The starting design is an antibody Fv modelled against the flagellar protein FlhE from Enterobacterales. All structures and affinities described here are predictions, with no experimental measurement behind them.

Target sequence: MKIVFWLLLTVPALAAAADGGWQASGAGPALSNRGVQVSSQPLRPAAPVGGTMTDVYWRYTLSAPAPTGLQVRLCSENRCVAIEGGSGMTRGLTNVAAGESLRFIWLAEGKGRLFPTLRVVSHEVMVNYH

Starting design: VH: EVQLVQSGAEVKKPGESLKISCKGSGYSLISRYVGWVRQMPGKGLEWMGDIYIYSSHIYYSEKFKVQVTISADKSISTAYLQWSSLKASDTAMYYCARRGDEGISAYAYWGQGTLVTVSS VL: DIVMTQTPLSLSVTPGQPASISCRSSQSIVNEFTDVFLHWYLQKPGQSPQLLIYEVSNRAEGVPDRFSGSGSGTDFTLKISRVEAEDVGVYYCMQNLEGLRTFGQGTKVEIK

Binder residues are marked VH or VL and numbered sequentially along each chain; unmarked residues belong to FlhE. VH Tyr33, VH Tyr59, VH Arg99, VL Phe37 and VL Glu98 gather around the target's Glu77–Arg79 loop. In CDR-H2, VH Tyr52 lies against Ala97 and Gly99, and VH Tyr54 covers Pro48–Gly50. VL Phe33 rests on Arg73, and VL Glu55 forms a salt bridge with Arg103. This design is the first baseline.

## Mutant 1: VH Y52W/G103D

Predicted affinity falls sharply with VH Y52W/G103D. In the baseline, VH Tyr52 hydrogen-bonds to the Gly99 backbone, and VH Gly103 grazes Glu77 and Arg103. The mutant cannot be placed reliably; losing the tyrosine hydroxyl or adding an acid near Glu77 could each be responsible.

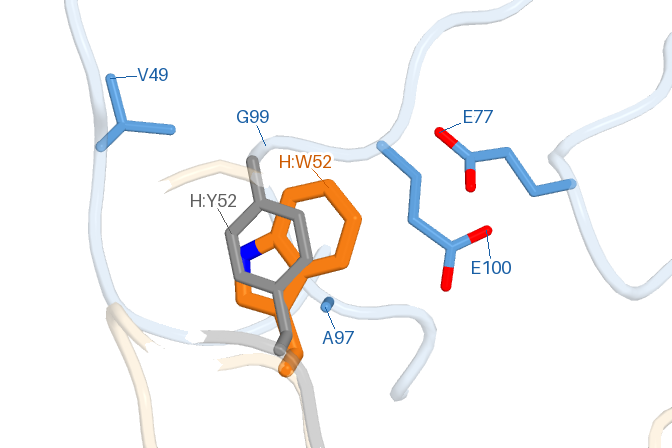
VH Y52W near Ala97, Gly99 and Glu100, with the old side chain gray, the new one orange and target residues blue. The close-ups each come from a single predicted structure, whose polar contacts are dashed; a bond that most other predictions lack is treated as absent in the text.

## Mutant 2: VH S105T/VL N31E

With VH S105T/VL N31E, predicted affinity rises, and the pair becomes the baseline. The threonine, larger by a methyl group, settles against Glu77, which the serine only brushes. VL position 31 gives up a faint contact with Arg73. The VH Arg99–Glu77 salt bridge and the VH Asp101 backbone hydrogen bond to Arg44 also disappear, so the contacts do not readily explain the gain.

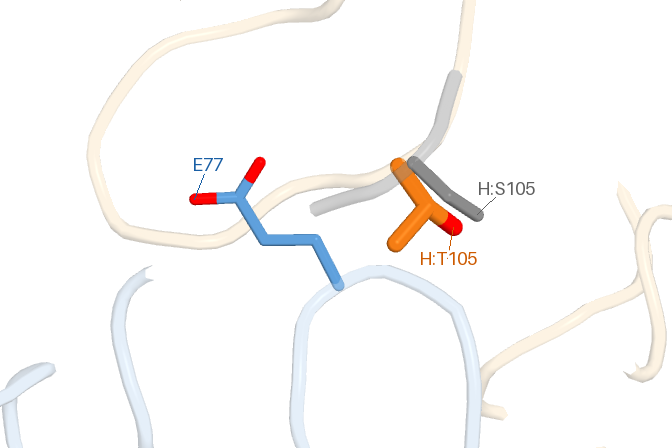
VH S105T beside Glu77.

## Mutant 3: VH T105F/VL E32P

VH T105F/VL E32P brings a large fall in predicted affinity. No dependable complex emerges. Phenylalanine may be too bulky for the threonine's place against Glu77, and proline may distort CDR-L1 where VL Glu32 skims Arg73.

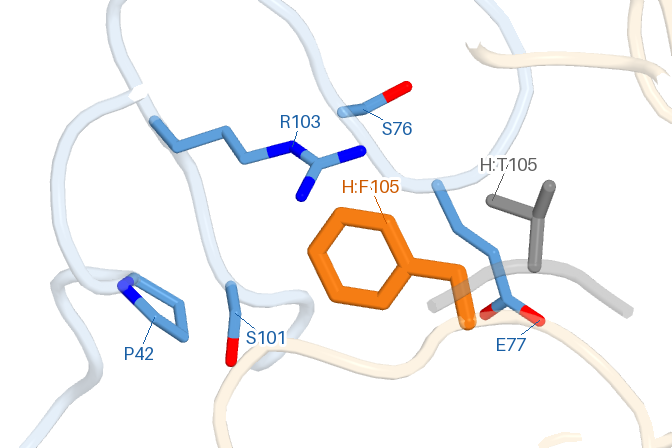
VH T105F among Pro42, Glu77, Ser101 and Arg103.

## Mutant 4: VH S55Q

Predicted affinity falls with VH S55Q. The serine hardly reaches Gly50 and Gly51, whereas glutamine lies against both and hydrogen-bonds to the Gly51 backbone. These added contacts do not account for the loss, although restraining a long, flexible side chain may carry a cost.

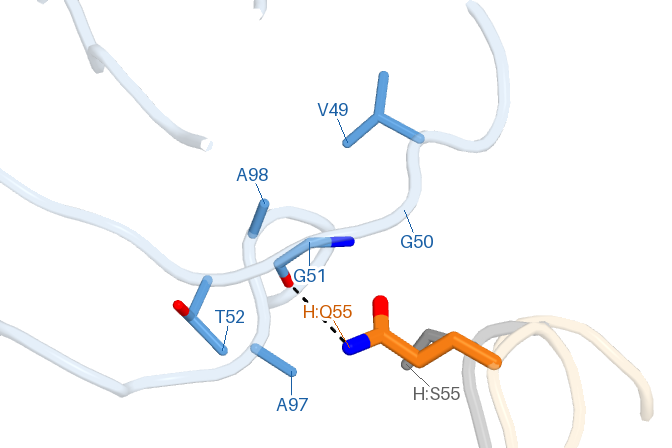
VH S55Q near Gly50, Gly51 and Thr52.

## Mutant 5: VH Y59H

For VH Y59H, predicted affinity falls steeply. The tyrosine ring leans on Asn78, and with histidine the binding mode becomes uncertain. A smaller, more polar ring probably supports this part of the loop less well.

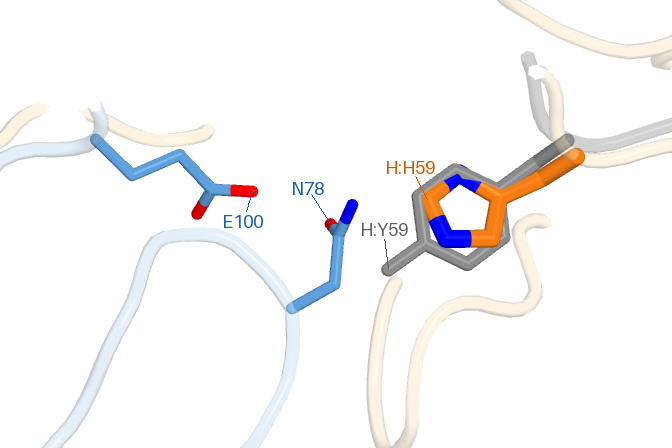
VH Y59H with Asn78 and Glu100.

## Mutant 6: VH R99E/VL D35T

Combining VH R99E/VL D35T makes predicted affinity fall far below the baseline. VH Arg99 hydrogen-bonds to Asn78 and the Glu77 backbone, while VL Asp35 lightly touches Gln37. The mutant has no trustworthy placement. A glutamate side chain cannot donate those bonds and may repel Glu77, though the VL change could also contribute.

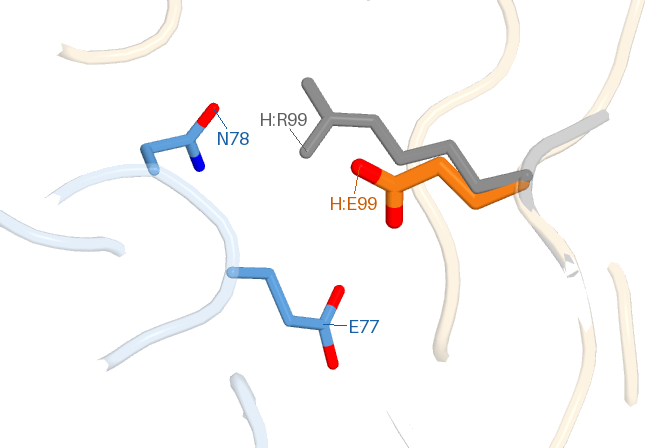
VH R99E laid onto the earlier design's pose, beside Glu77 and Asn78.

## Mutant 7: VH S55L/G103R

A large fall in predicted affinity follows VH S55L/G103R. Both original residues are small and make glancing contact, the serine with Gly50 and Gly51, the glycine with a patch including Arg44 and Arg103. The new geometry is unresolved, but crowding at either site or repulsion between arginines is plausible.

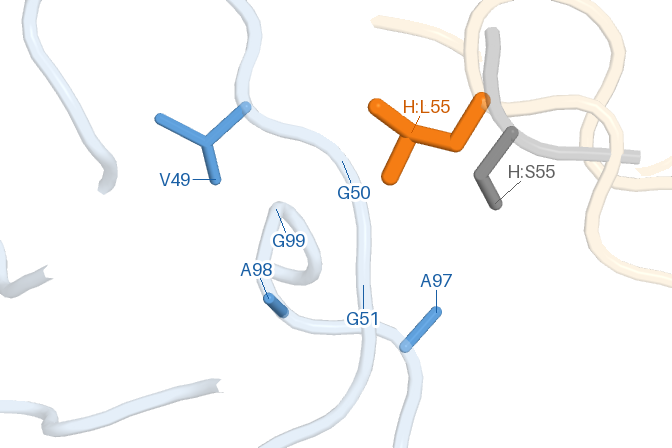
VH S55L near Gly50, Gly51 and Ala97.

## Mutant 8: VH Y54Q/VL L97E

Predicted affinity falls heavily for VH Y54Q/VL L97E. The changes remove the aromatic cover over Pro48–Gly50 and put a charge where a leucine brushes Asn78. Lost nonpolar contact is a possible cause, but the complex is too uncertain to show this, and the two effects cannot be separated.

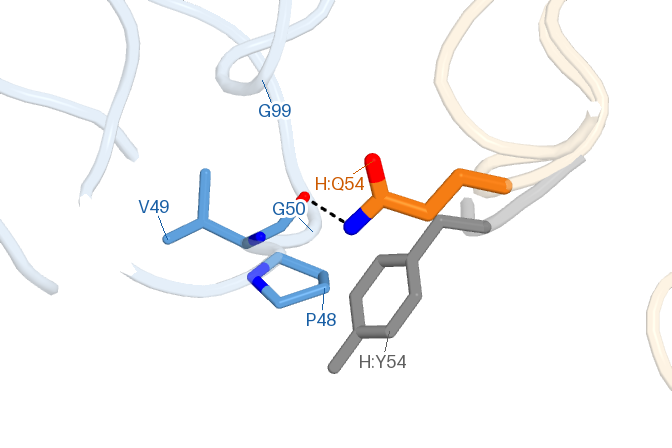
VH Y54Q alongside Pro48, Val49 and Gly50.

## Mutant 9: VH Y54W

With VH Y54W, predicted affinity falls sharply. Tryptophan keeps the contacts with Pro48 and Val49 and adds a hydrogen bond to the Val49 backbone, but no longer covers Gly50. This loop appears to suit the shape of tyrosine, with aromatic character alone being insufficient.

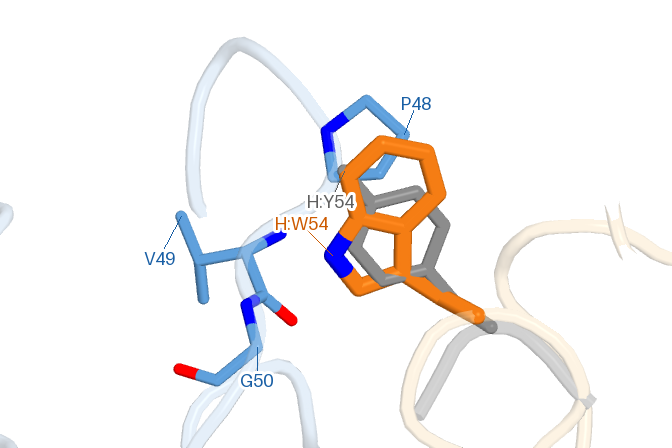
VH Y54W alongside Pro48, Val49 and Gly50.

## Mutant 10: VL N96L

Predicted affinity rises with VL N96L, which joins the baseline. This CDR-H3-facing part of the target, Glu77 and Asn78, is only grazed by the asparagine, whereas leucine fits against Asn78. The closer fit, perhaps with a lower cost of shedding water, seems to outweigh a lost backbone hydrogen bond between VL Glu98 and Asn78.

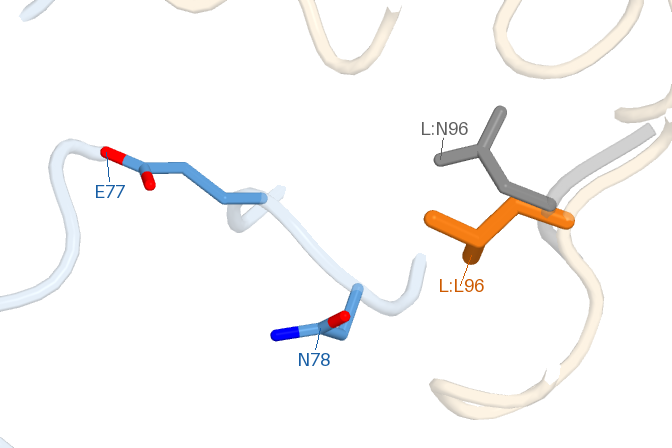
VL N96L beside Glu77 and Asn78.

## Mutant 11: VH R32L

VH R32L produces a fall in predicted affinity. Leucine removes a positive charge near Arg44 and contacts Pro48, and VH Tyr54 gains a hydrogen bond to the Pro48 backbone. However, VH Ile30 loses its own contact with Pro48, so rearrangement of CDR-H1 may cost more than the charge relief returns.

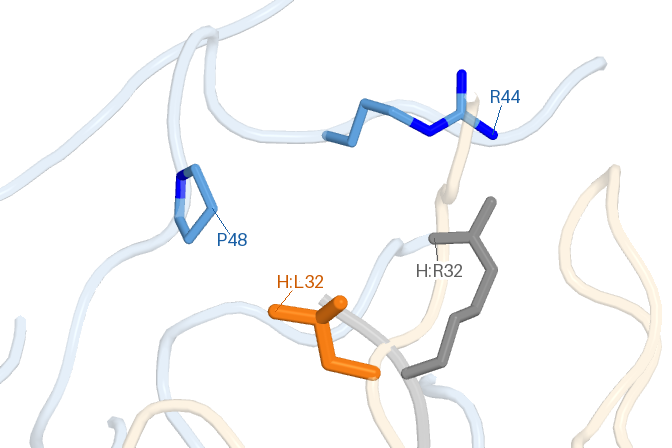
VH R32L with Arg44 and Pro48.

## Mutant 12: VH T105S

On reverting to serine through VH T105S, predicted affinity rises, giving a new baseline. Contact with Glu77 becomes marginal again, which offers no clear explanation. In this background, which now includes VL Leu96, the threonine's extra methyl group appears to be a liability.

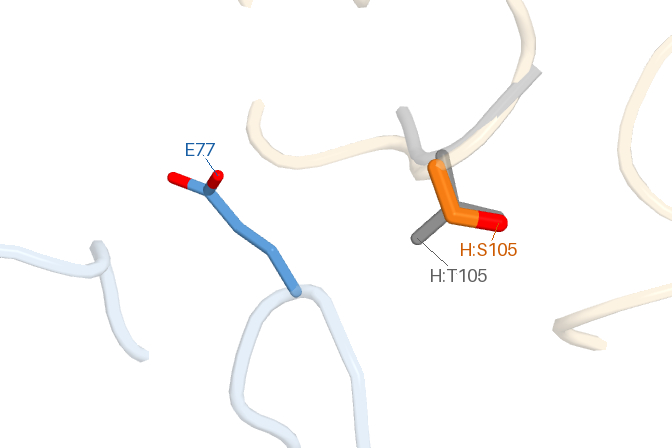
VH T105S beside Glu77.

## Mutant 13: VL F37T

Predicted affinity falls when VL F37T is introduced. The phenylalanine spans Asn78, Arg79 and Cys80, while threonine makes no lasting contact with FlhE. The short side chain presumably cannot reach the surface that the ring covers.

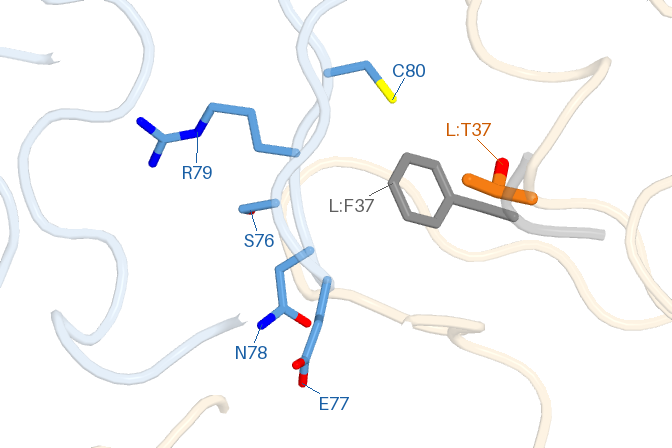
VL F37T near Asn78, Arg79 and Cys80.

## Mutant 14: VL E55D

With VL E55D, predicted affinity falls. Both acids form a salt bridge with Arg103, but the shorter aspartate may do so with poorer geometry. A baseline hydrogen bond between VL Asp35 and Gln37 is also lost.

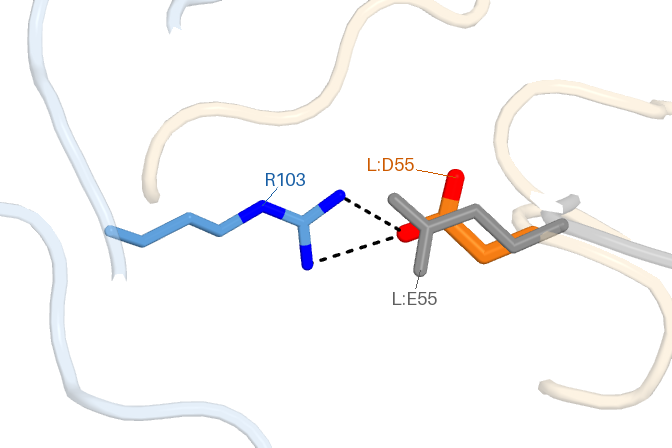
VL E55D beside Arg103.

## Mutant 15: VH S31T

VH S31T leaves predicted affinity essentially unchanged and is not kept. Threonine makes fuller contact with Pro48 than serine does, while the VL Asp35–Gln37 hydrogen bond disappears. These effects may cancel, or both may be minor.

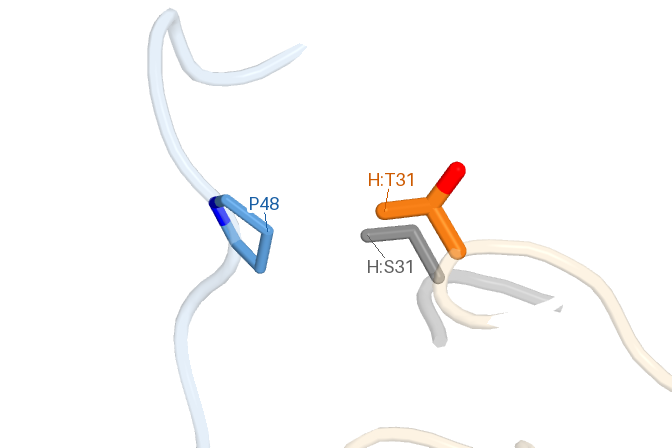
VH S31T beside Pro48.

## Mutant 16: VL F33I/E55W

Predicted affinity falls steeply with VL F33I/E55W. Isoleucine retains the phenylalanine's contacts with Arg73 and Cys80 but misses Val81, and tryptophan rests on Arg103 without the salt bridge. The VL Asp35–Gln37 and VL Val36–Cys80 contacts also go. New backbone hydrogen bonds, from VH Glu102 to Arg103 and VL Gly99 to Asn78, apparently do not compensate. Neither change can be blamed alone.

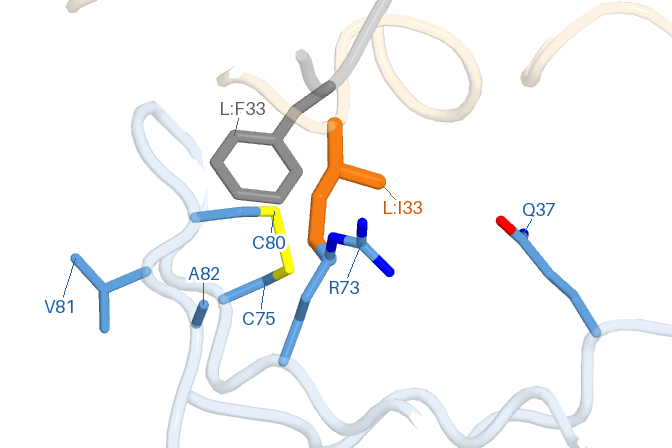
VL F33I among Arg73, Cys80 and Val81.

## Mutant 17: VL E31S

Predicted affinity holds about level with VL E31S, so the baseline keeps glutamate. Neither side chain engages the target consistently, suggesting that a negative charge is not needed here.

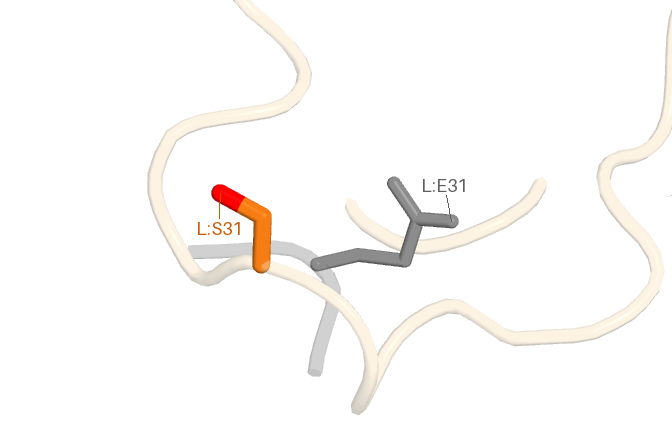
VL E31S, with no target residue close enough to be drawn.

## The final design and the target's preferences

The best design is mutant 12, whose predicted affinity is far above that of the start and whose interface is modelled with confidence. It carries VL N31E/N96L, with VH back at its original sequence.

Final design: VH: EVQLVQSGAEVKKPGESLKISCKGSGYSLISRYVGWVRQMPGKGLEWMGDIYIYSSHIYYSEKFKVQVTISADKSISTAYLQWSSLKASDTAMYYCARRGDEGISAYAYWGQGTLVTVSS VL: DIVMTQTPLSLSVTPGQPASISCRSSQSIVEEFTDVFLHWYLQKPGQSPQLLIYEVSNRAEGVPDRFSGSGSGTDFTLKISRVEAEDVGVYYCMQLLEGLRTFGQGTKVEIK

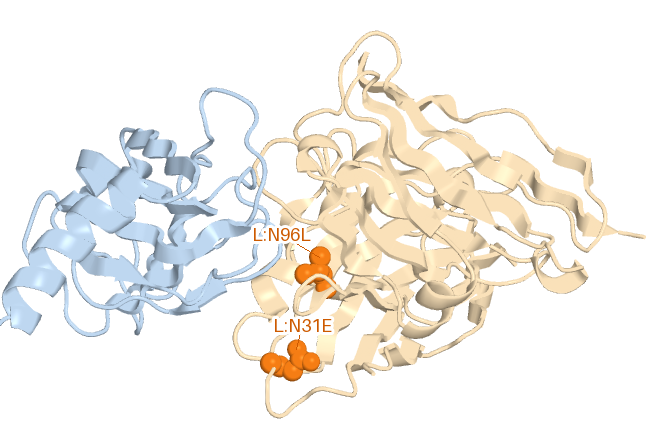
The whole final complex, with FlhE pale blue, the binder pale orange and side chains that differ from the start as orange spheres.

The predictions favor a binder that encloses FlhE's Glu77–Cys80 segment with both packing and hydrogen bonds. Single changes support tyrosine at VH 59, phenylalanine at VL 37 and leucine at VL 96, all against Asn78. VH Tyr33 and VH Arg99 supply hydrogen bonds there, although their individual contributions are untested. On the neighboring loops, tyrosine is preferred at VH 54 over Pro48–Gly50, and VH Tyr52 meets Ala97 and Gly99.

Acidic VL side chains pair with the target's arginines: VL Asp35 with Arg73, VL Glu98 with Arg79 and VL Glu55 with Arg103, where glutamate is favored over aspartate. Serine is the preferred residue among those tried at VH 55 and VH 105. Glycine looks safest at VH 103, though that evidence comes only from paired changes.

The predictions argue against enlarging these small residues, exchanging the contacting aromatic rings, or replacing VH Arg32 with leucine merely to relieve a like charge. They also suggest caution with acids near Glu77. Added contact alone is a poor guide, since several mutants gain a hydrogen bond while their predicted affinity falls.